# Fitting a minibinder to a DUF262 domain-containing protein

The site on this DUF262 domain-containing protein mixed oily side chains, charged groups and exposed backbone. A binder had to cover the hydrophobic patches while finding partners for any polar groups it shut away from water.

Target sequence: MSEKRALTLNRFSNNITVSEFYENETLGKYNYDVKYQRRSDAWSIDKQAFLIDSIMKNYPIPPIFLHAKVDSETGKTVYDVIDGKQRLTSIIKFINDEIELPENFGDDEFGSEELNGLKFSEIDKSSVYKKNFWKYTISIEYVDTEDEEIVN

Starting 89-residue minibinder: MKIELTLEQQIALRVVFLNAAAAIKAGVEDADDPPLGDTSDEIFDLAKKAAGLGENATAKDVFNKIMSNEELSSLVLTDEEVELYKKYQ

The predicted pose of the binder on its target:
């Protein structure tokens, strides 16, 4: 046994932007219906908004854990979301105008009062916050385990 | 002591460890509910069992167990990560 177990789990680490994540989402690449997610509590609206606030201000978030699966016939890659479902779905909801920035978004030095309570579509397309949102990097941990152990 | 863990158990340990580390860095009193984490109950239960901890253990307990047990830390962390996270204790 020549492989390092912990290092093997980390060798597939990568970052993607919110823009790249959203493109993959629109292509249907993420599976949120894995065995373990049925016991996950949904986030409150306030917690979802707090995540978006953090992204807009470029604060770090914990890594998302994905299991990449390649269809052997088509070569298409799909991802089972092992950890981070609520974070990823909050990003999708914000892009789809289903949640708003906090009313106190401008209360610290990294925010702007002009964005308080705004939905994504209400933010001017030239806004540095909107540009930074798309370019925000999401830390990804890719896990390479047996499909049965992860998928069930 | 020899620890044998499935890959699923190792993944669960690492998930909980990194989420707990983020909460500790942010100064959150309750590491079980870090401000930006959303680890499922299933993964959390698996991590506690893999760490040899009881049902009432916290994510911070998992973090501390991994940092204090070289067999666990060698399974789920690199040597560089072990040195990095010593500051979080």
């Amino acid at each position: 046994m020549s492989e390092k177990r912990a290092l093997t789990l980390n060798r597939f680490s990568n970052n993607i932007t919110v823009s790249e994540f959203y493109e993959n989402e629109t292509l249907g690449k993420y599976n949120y219906d894995v065995k373990y997610q049925r016991r996950s509590d949904a986030w409150s609206i306030d917690k979802q908004a707090f995540l978006i606030d953090s992204i807009m201000k470029n604060y770090p978030i914990p890594p998302i854990f994905l299991h990449a699966k390649v269809d052997s016939e088509t070569g298409k890659t799909v991802y089972d979301v092992i950890d981070g479902k609520q974070r990823l779905t909050s990003i999708i909801k914000f892009i789809n105008d289903e949640i708003e920035l906090p009313e106190n978004f401008g209360d610290d030095e990294f925010g702007s009062e002009e964005l308080n309570g705004l939905k994504f579509s209400e933010i001017d397309k030239s806004s540095v916050y909107k540009k930074n949102f798309w370019k925000y990097t999401i830390s990804i941990e890719y896990v390479d385990t047996e499909d049965e152990e992860i998928v069930n | 002591m020899k620890i044998e863990l499935t890959l699923e158990q190792q993944i669960a340990l690492r998930v909980v460890f990194l989420n707990a580390a983020a909460a500790i860095k942010a100064g959150v009193e309750d590491a079980d509910d870090p401000p930006l984490g959303d680890t499922s109950d299933e993964i959390f239960d698996l991590a506690k069992k893999a760490a040899g901890l009881g049902e009432n253990a916290t994510a911070k307990d998992v973090f501390n167990k991994i940092m204090s047990n070289e067999e666990l830390s060698s399974l789920v962390l690199t040597d560089e990560e072990v040195e990095l996270y010593k500051k979080y204790q």

All structures and outcomes here were computed rather than measured, so they are plausible but untested. Each round mutated the template, the best design up to that point.

## Round 1: Ile43→Val and Leu77→Lys

Binder Ile43, in helix 2, packed against target Tyr36 and Ile82; loop residue Leu77 made no steady contact. For this double variant, binding probably deteriorated. Val43 kept Tyr36 but lost Ile82, while Lys77 found no partner. The shorter side chain may have underfilled the patch, though neither mutation was tested alone.

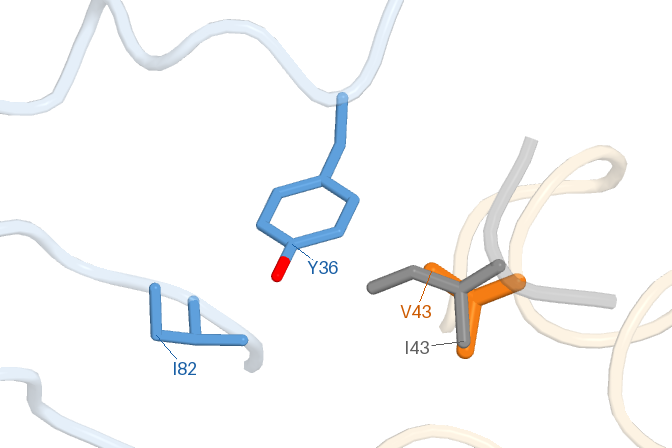
Ile43→Val beside target Tyr36 and Ile82, with the old side chain gray, the new one orange and target residues blue. In every panel, a dashed line is a polar contact in that particular model; the text follows the consensus of the predictions, so the two can differ.

## Round 2: Asp38→Tyr

In the binder's loop, Asp38 hydrogen-bonded to the target backbone from Gly84 through Arg87, formed a salt bridge with Arg87 and packed against Trp43. As a result of the mutation, much of the predicted affinity was lost. The variant had no reliable bound arrangement. Backbone NH groups at a helix's start welcome a compact carboxylate, which a neutral ring presumably could not replace.

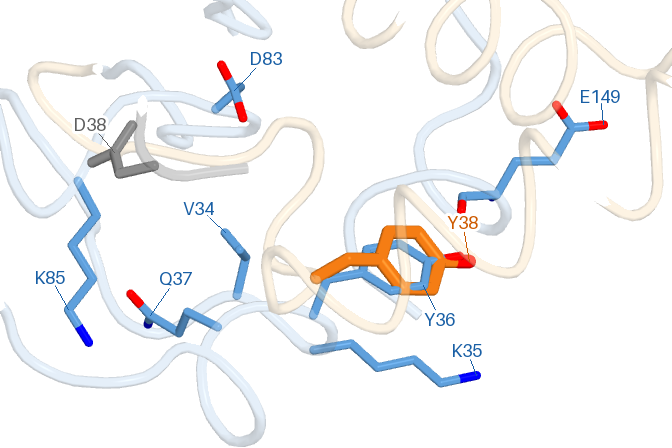
Asp38→Tyr overlaid on the template's pose, near target Tyr36, Asp83 and Lys85.

## Round 3: Asp45→Ser

Binder Asp45, in helix 2, had no lasting target contact. The serine variant showed essentially unchanged predicted binding, and the template stayed. Ser45 also had no partner, suggesting that this charge contributed little.

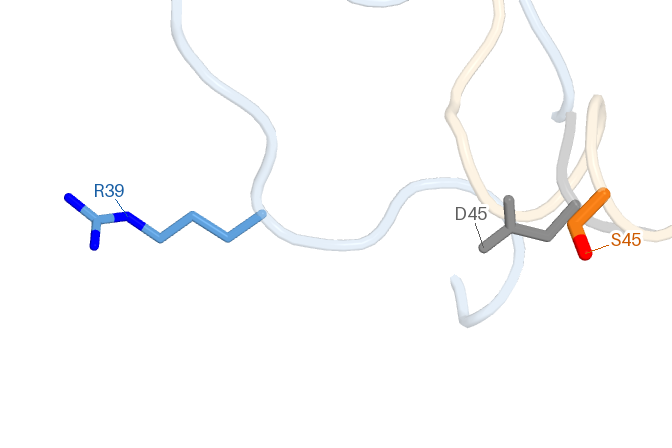
Asp45→Ser near target Arg39.

## Round 4: Gly37→Ala

Gly37, in the binder's loop, only grazed target Trp43, Lys47, Pro62 and Arg87. For the alanine variant, binding probably persisted about unchanged, and it was not adopted. Ala37 brushed Trp43 and Lys47, so a methyl group apparently fitted without adding useful packing.

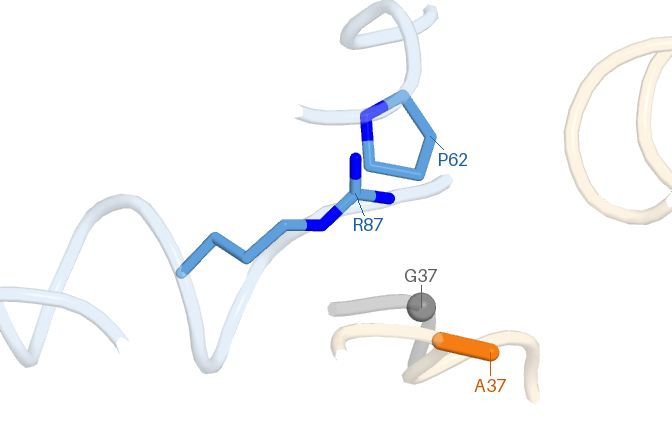
Gly37→Ala with target Pro62 and Arg87.

## Round 5: Asp38→Tyr and Ser40→Tyr

Binder Asp38 held the target's Gly84–Arg87 backbone, while its loop neighbor Ser40 lightly touched target Tyr36, Ser40 and Asp83. With both replaced, predicted affinity fell sharply. Again, no dependable pose emerged. Tyr38 alone had already done this, so little could be learned about Tyr40.

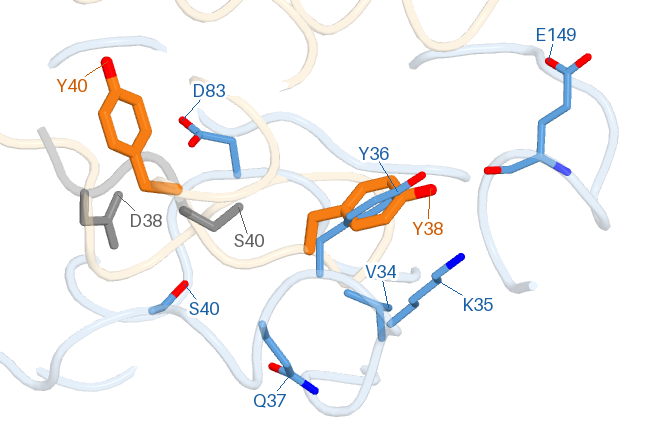
Asp38→Tyr and Ser40→Tyr overlaid on the template's pose, near target Tyr36, Ser40 and Asp83.

## Round 6: Glu81→Asp

Binder Glu81, in helix 5, had no steady partner on the target. The aspartate variant showed better predicted binding and became the template. Asp81 had no partner either. Binder Arg14 gained packing on target Leu7, and binder Thr78 on target Leu9, but other contacts disappeared, leaving no clear explanation.

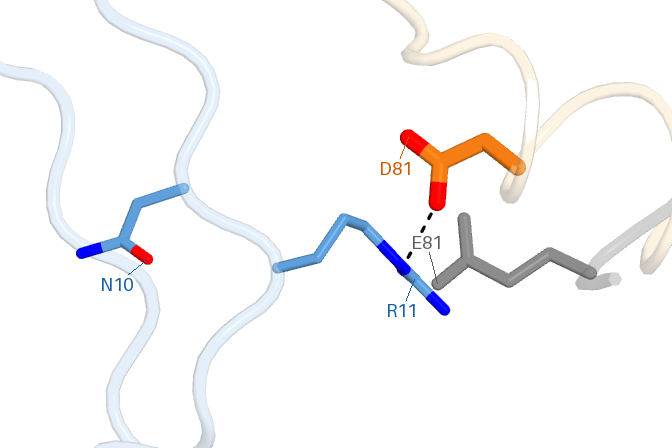
Glu81→Asp near target Asn10 and Arg11.

## Round 7: Leu18→Met

Leu18, in the binder's helix 1, rested on target Phe65 and Glu141. For the methionine variant, binding probably improved, and the mutation was carried forward. Met18 packed on Phe65 and Pro63 instead. Its flexible, unbranched chain may have followed this hydrophobic surface more closely.

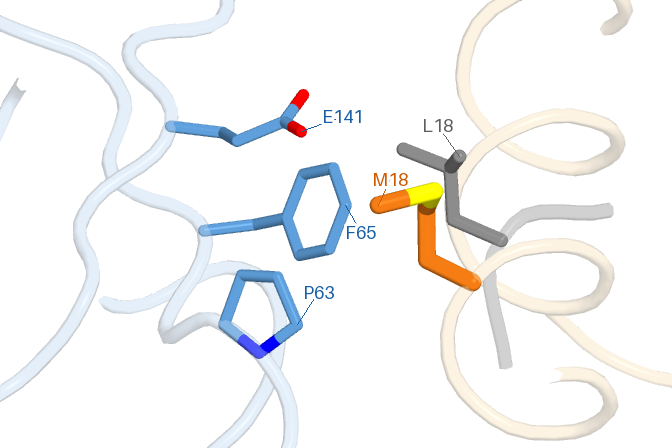
Leu18→Met with target Pro63, Phe65 and Glu141.

## Round 8: Leu5→Gln and Asp38→Ser

Binder Leu5 lay in a loop without steady contacts, whereas Asp38 engaged the target's backbone and Arg87. As a result of these mutations, predicted affinity declined. Gln5 made no lasting contact, and Ser38 kept only packing on target Trp43. The missing hydrogen bonds and salt bridge were the likelier cause, though the paired mutations left that uncertain.

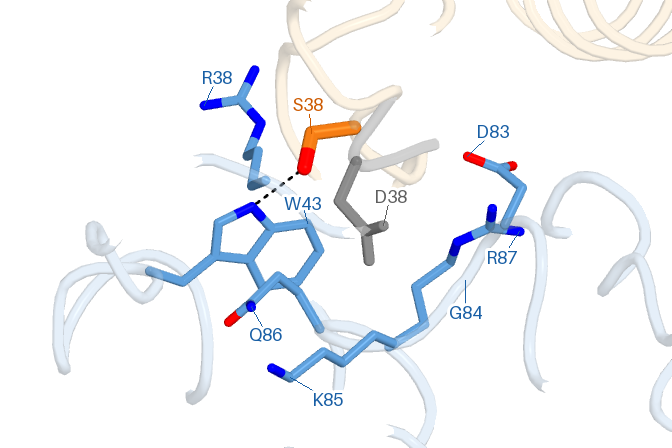
Asp38→Ser beside target Trp43 and the Asp83–Arg87 stretch.

## Round 9: Ala22→Phe

Binder Ala22, in helix 1, sat against target Pro62. The phenylalanine variant showed poorer predicted binding. Phe22 reached target Pro60, Ile61 and Pro62, but the binder shifted, and its helix 1 lost contacts with target Arg5 and Leu7. Accommodating the ring seemingly cost more than the extra packing returned.

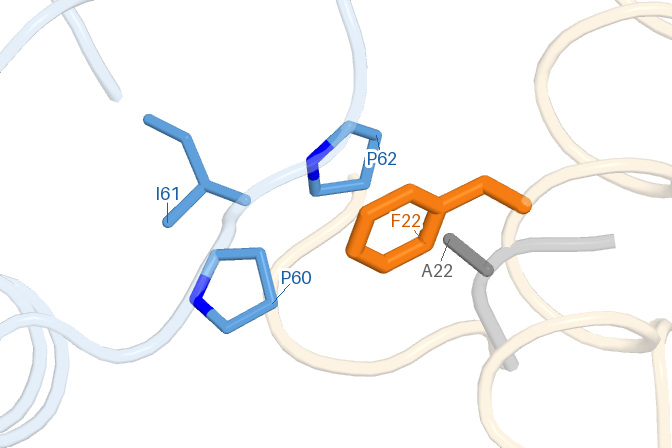
Ala22→Phe against target Pro60, Ile61 and Pro62.

## Round 10: Asp41→Glu

Binder Asp41, in helix 2, formed a salt bridge with target Arg39. For the glutamate variant, binding probably stayed about the same, so the template was retained. Glu41 scarcely reached Arg39, suggesting that this ion pair was dispensable.

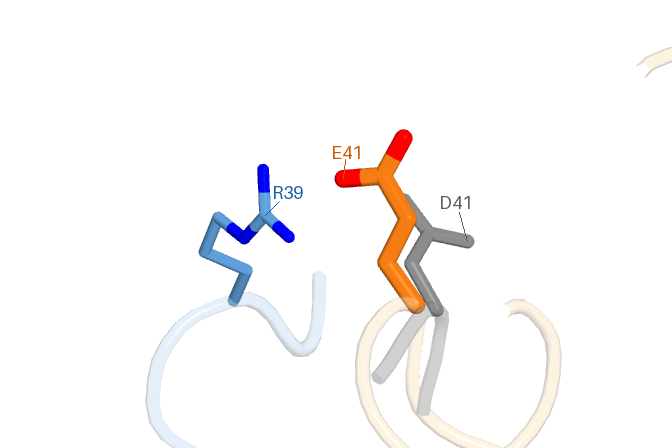
Binder Asp41→Glu beside target Arg39.

## Round 11: Asp38→Ser

The binder's Asp38, paired with the target's Gly84–Arg87 backbone and Arg87 side chain, was now changed to serine alone. Predicted affinity dropped steeply as a result. Ser38 only skimmed target Trp43, Asp83 and Arg87. A small hydroxyl apparently could not substitute for the carboxylate, though the contacts did not explain why round 8 had been milder.

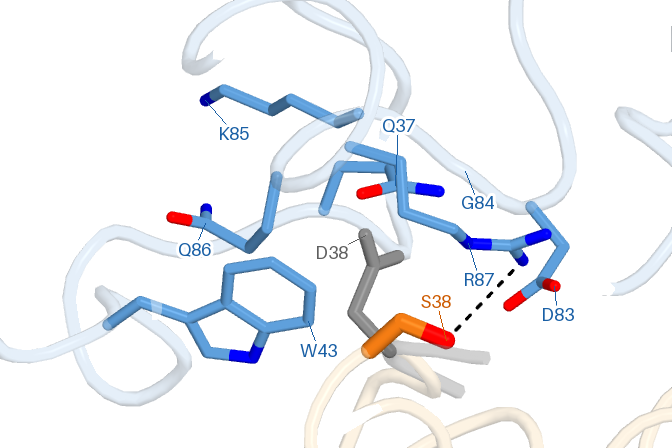
Asp38→Ser with target Trp43, Asp83 and Gly84–Arg87.

## Round 12: Gly37→Leu

Binder Gly37 made glancing contact with target Trp43, Pro62 and Arg87. The leucine variant showed much poorer predicted binding. Leu37 merely brushed target Trp43 and Lys47, and binder Pro34 lost its packing on both. Since alanine had been tolerated, leucine's bulk probably disturbed the loop.

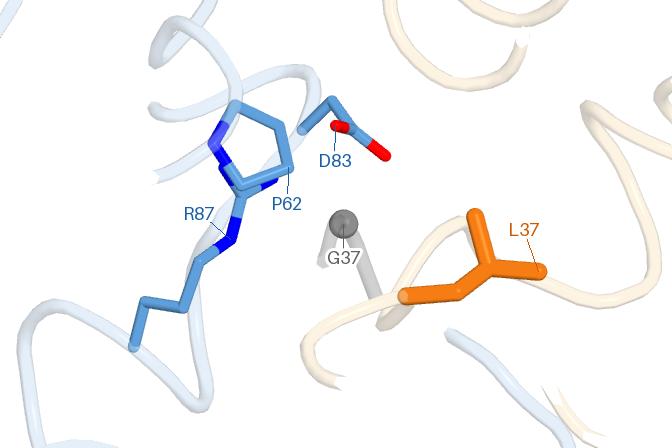
Gly37→Leu near target Pro62, Asp83 and Arg87.

## Round 13: Arg14→Pro

From helix 1, binder Arg14 packed on target Leu7, Leu9 and Phe65 and formed a salt bridge with Glu141. For the proline variant, binding probably deteriorated greatly. Pro14 touched only target Arg11, and the binder moved. Proline offered neither arginine's reach nor its charge, and, lacking a backbone NH, may also have distorted the helix.

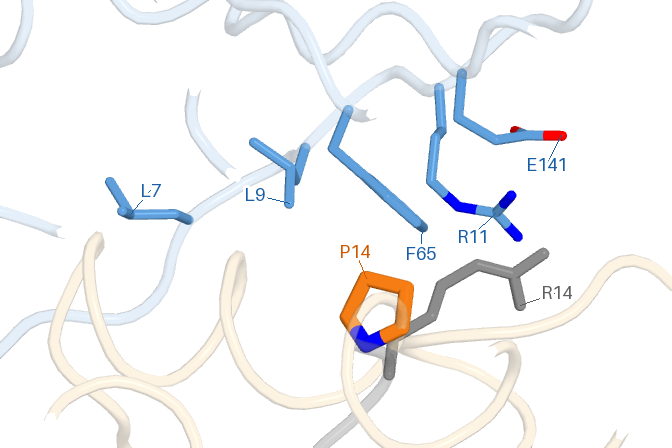
Arg14→Pro with target Leu7, Leu9, Arg11, Phe65 and Glu141.

## Round 14: Glu4→Lys and Leu7→Phe

Binder Glu4, in a loop, grazed target Lys4; binder Leu7, in helix 1, packed on target Arg5, Leu7 and Thr145. As a result of the two mutations, some predicted affinity was lost. The new lysine had no steady contact, Phe7 only skirted target Ala6 and Ile150, and the pose changed. Either a poorly fitting ring or the reversed charge could have been responsible.

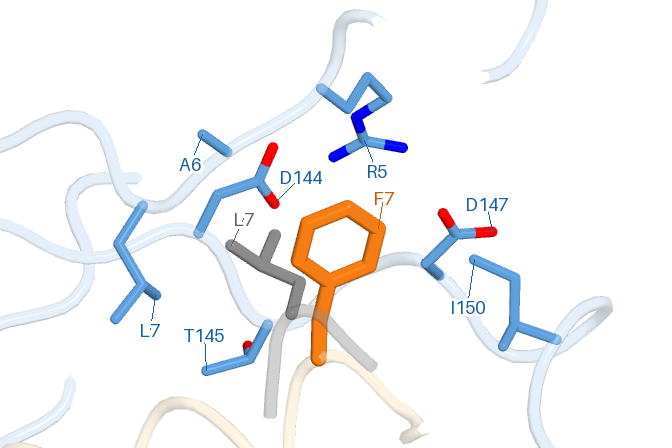
Binder Leu7→Phe near target Arg5, Ala6, Leu7, Thr145 and Ile150.

## Round 15: Leu36→Ile and Asp38→Ala

In the binder's loop, Leu36 now rested on target Pro62, and Asp38 held the target's Gly84–Arg87 backbone. The double variant showed poorer predicted binding. Ile36 kept Pro62 and added a backbone hydrogen bond to target Arg87. Ala38 packed on target Trp43 and Gln86 without the polar network, whose loss was the likely, though not isolated, cause.

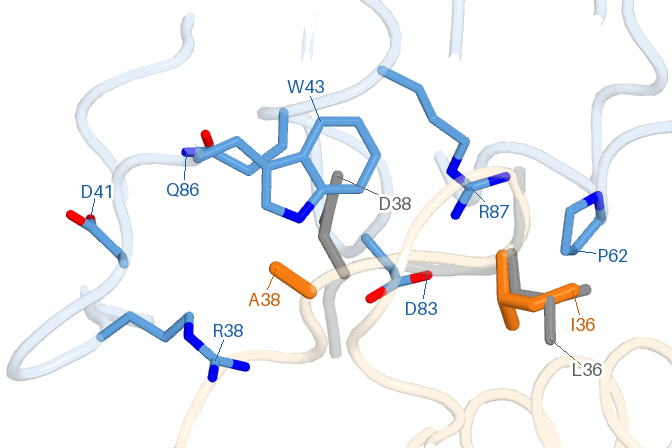
Leu36→Ile and Asp38→Ala with target Trp43, Pro62, Gln86 and Arg87.

## Round 16: Met18→Tyr

Binder Met18 lay against target Pro63 and Phe65. For the tyrosine variant, binding probably weakened severely. Tyr18 touched the same residues, but binder Gln10 lost its hydrogen bonds to the backbone of target Arg5 and Leu7. The rigid ring may have unsettled helix 1 where leucine and methionine had fitted.

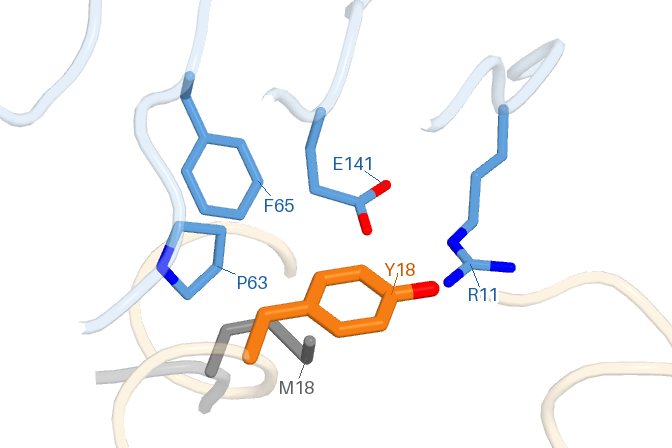
Met18→Tyr with target Pro63, Phe65 and Glu141.

## Round 17: Asp33→His and Leu36→Asn

In the binder's loop, Asp33 formed a salt bridge with target Lys47, and Leu36 packed on target Pro62. As a result of these mutations, predicted affinity was gained, and both were kept. His33 had no steady partner. Asn36 packed against target Phe50, Leu51 and Ile61 and hydrogen-bonded to Ser54 and the Leu51 backbone, while its own backbone bonded to target Arg87. Its amide plausibly satisfied polar groups that leucine could not, although neither mutation was tested separately.

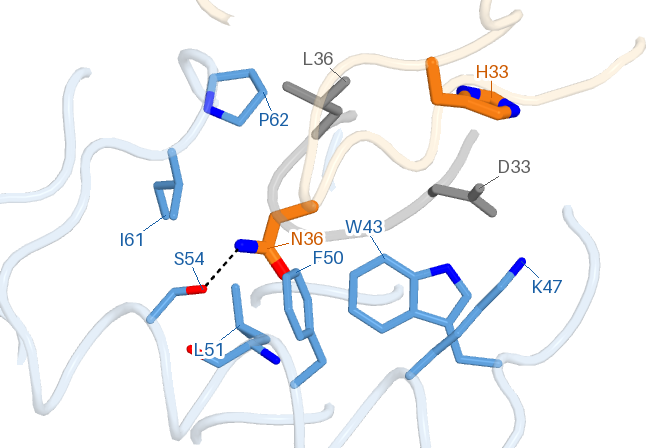
Asp33→His and Leu36→Asn with target Lys47, Phe50, Leu51, Ser54 and Ile61.

## The resulting design

The best design carried Leu18→Met, Asp33→His, Leu36→Asn and Glu81→Asp. It had a confidently modelled interface and was predicted to bind far better than the starting minibinder.

Final sequence: MKIELTLEQQIALRVVFMNAAAAIKAGVEDADHPPNGDTSDEIFDLAKKAAGLGENATAKDVFNKIMSNEELSSLVLTDEDVELYKKYQ

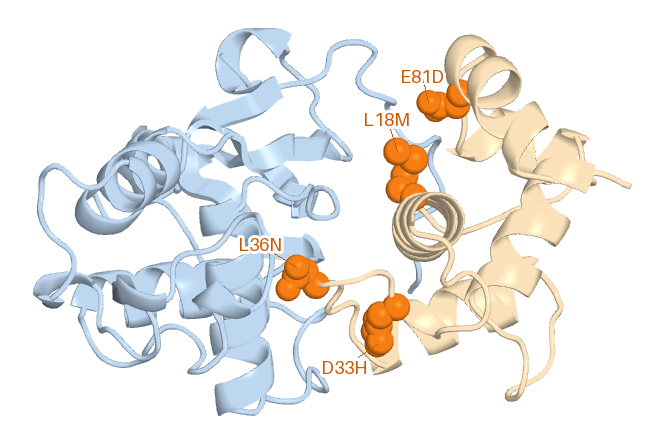
The final complex, with the target pale blue, the binder pale orange and side chains differing from the start as orange spheres.

## What this target wants from a binder

Above all, the predictions favored aspartate at binder position 38, facing the target's Gly84–Arg87 backbone and Arg87 side chain. Every variant replacing it fared worse. Beside it, they favored glycine or alanine at 37 and, with the caveat that it arrived with His33, asparagine at 36.

Along binder helix 1, they favored Arg14 reaching target Glu141, flexible Met18 on target Phe65, and small Ala22. Binder Gln10 bonded to target backbone, and binder Asn19 and Thr39 to target Asp83, though these were never varied. Weaker evidence from paired mutations supported keeping the binder's aliphatic Leu7 and Ile43. Binder positions 41 and 45 tolerated the changes tried, and Asp81 was favored for unclear reasons.

The predictions argued against proline at binder position 14, aromatic rings at 18 or 22, and bulk at 37. Larger side chains in these places did not pay, even when they touched more of the target.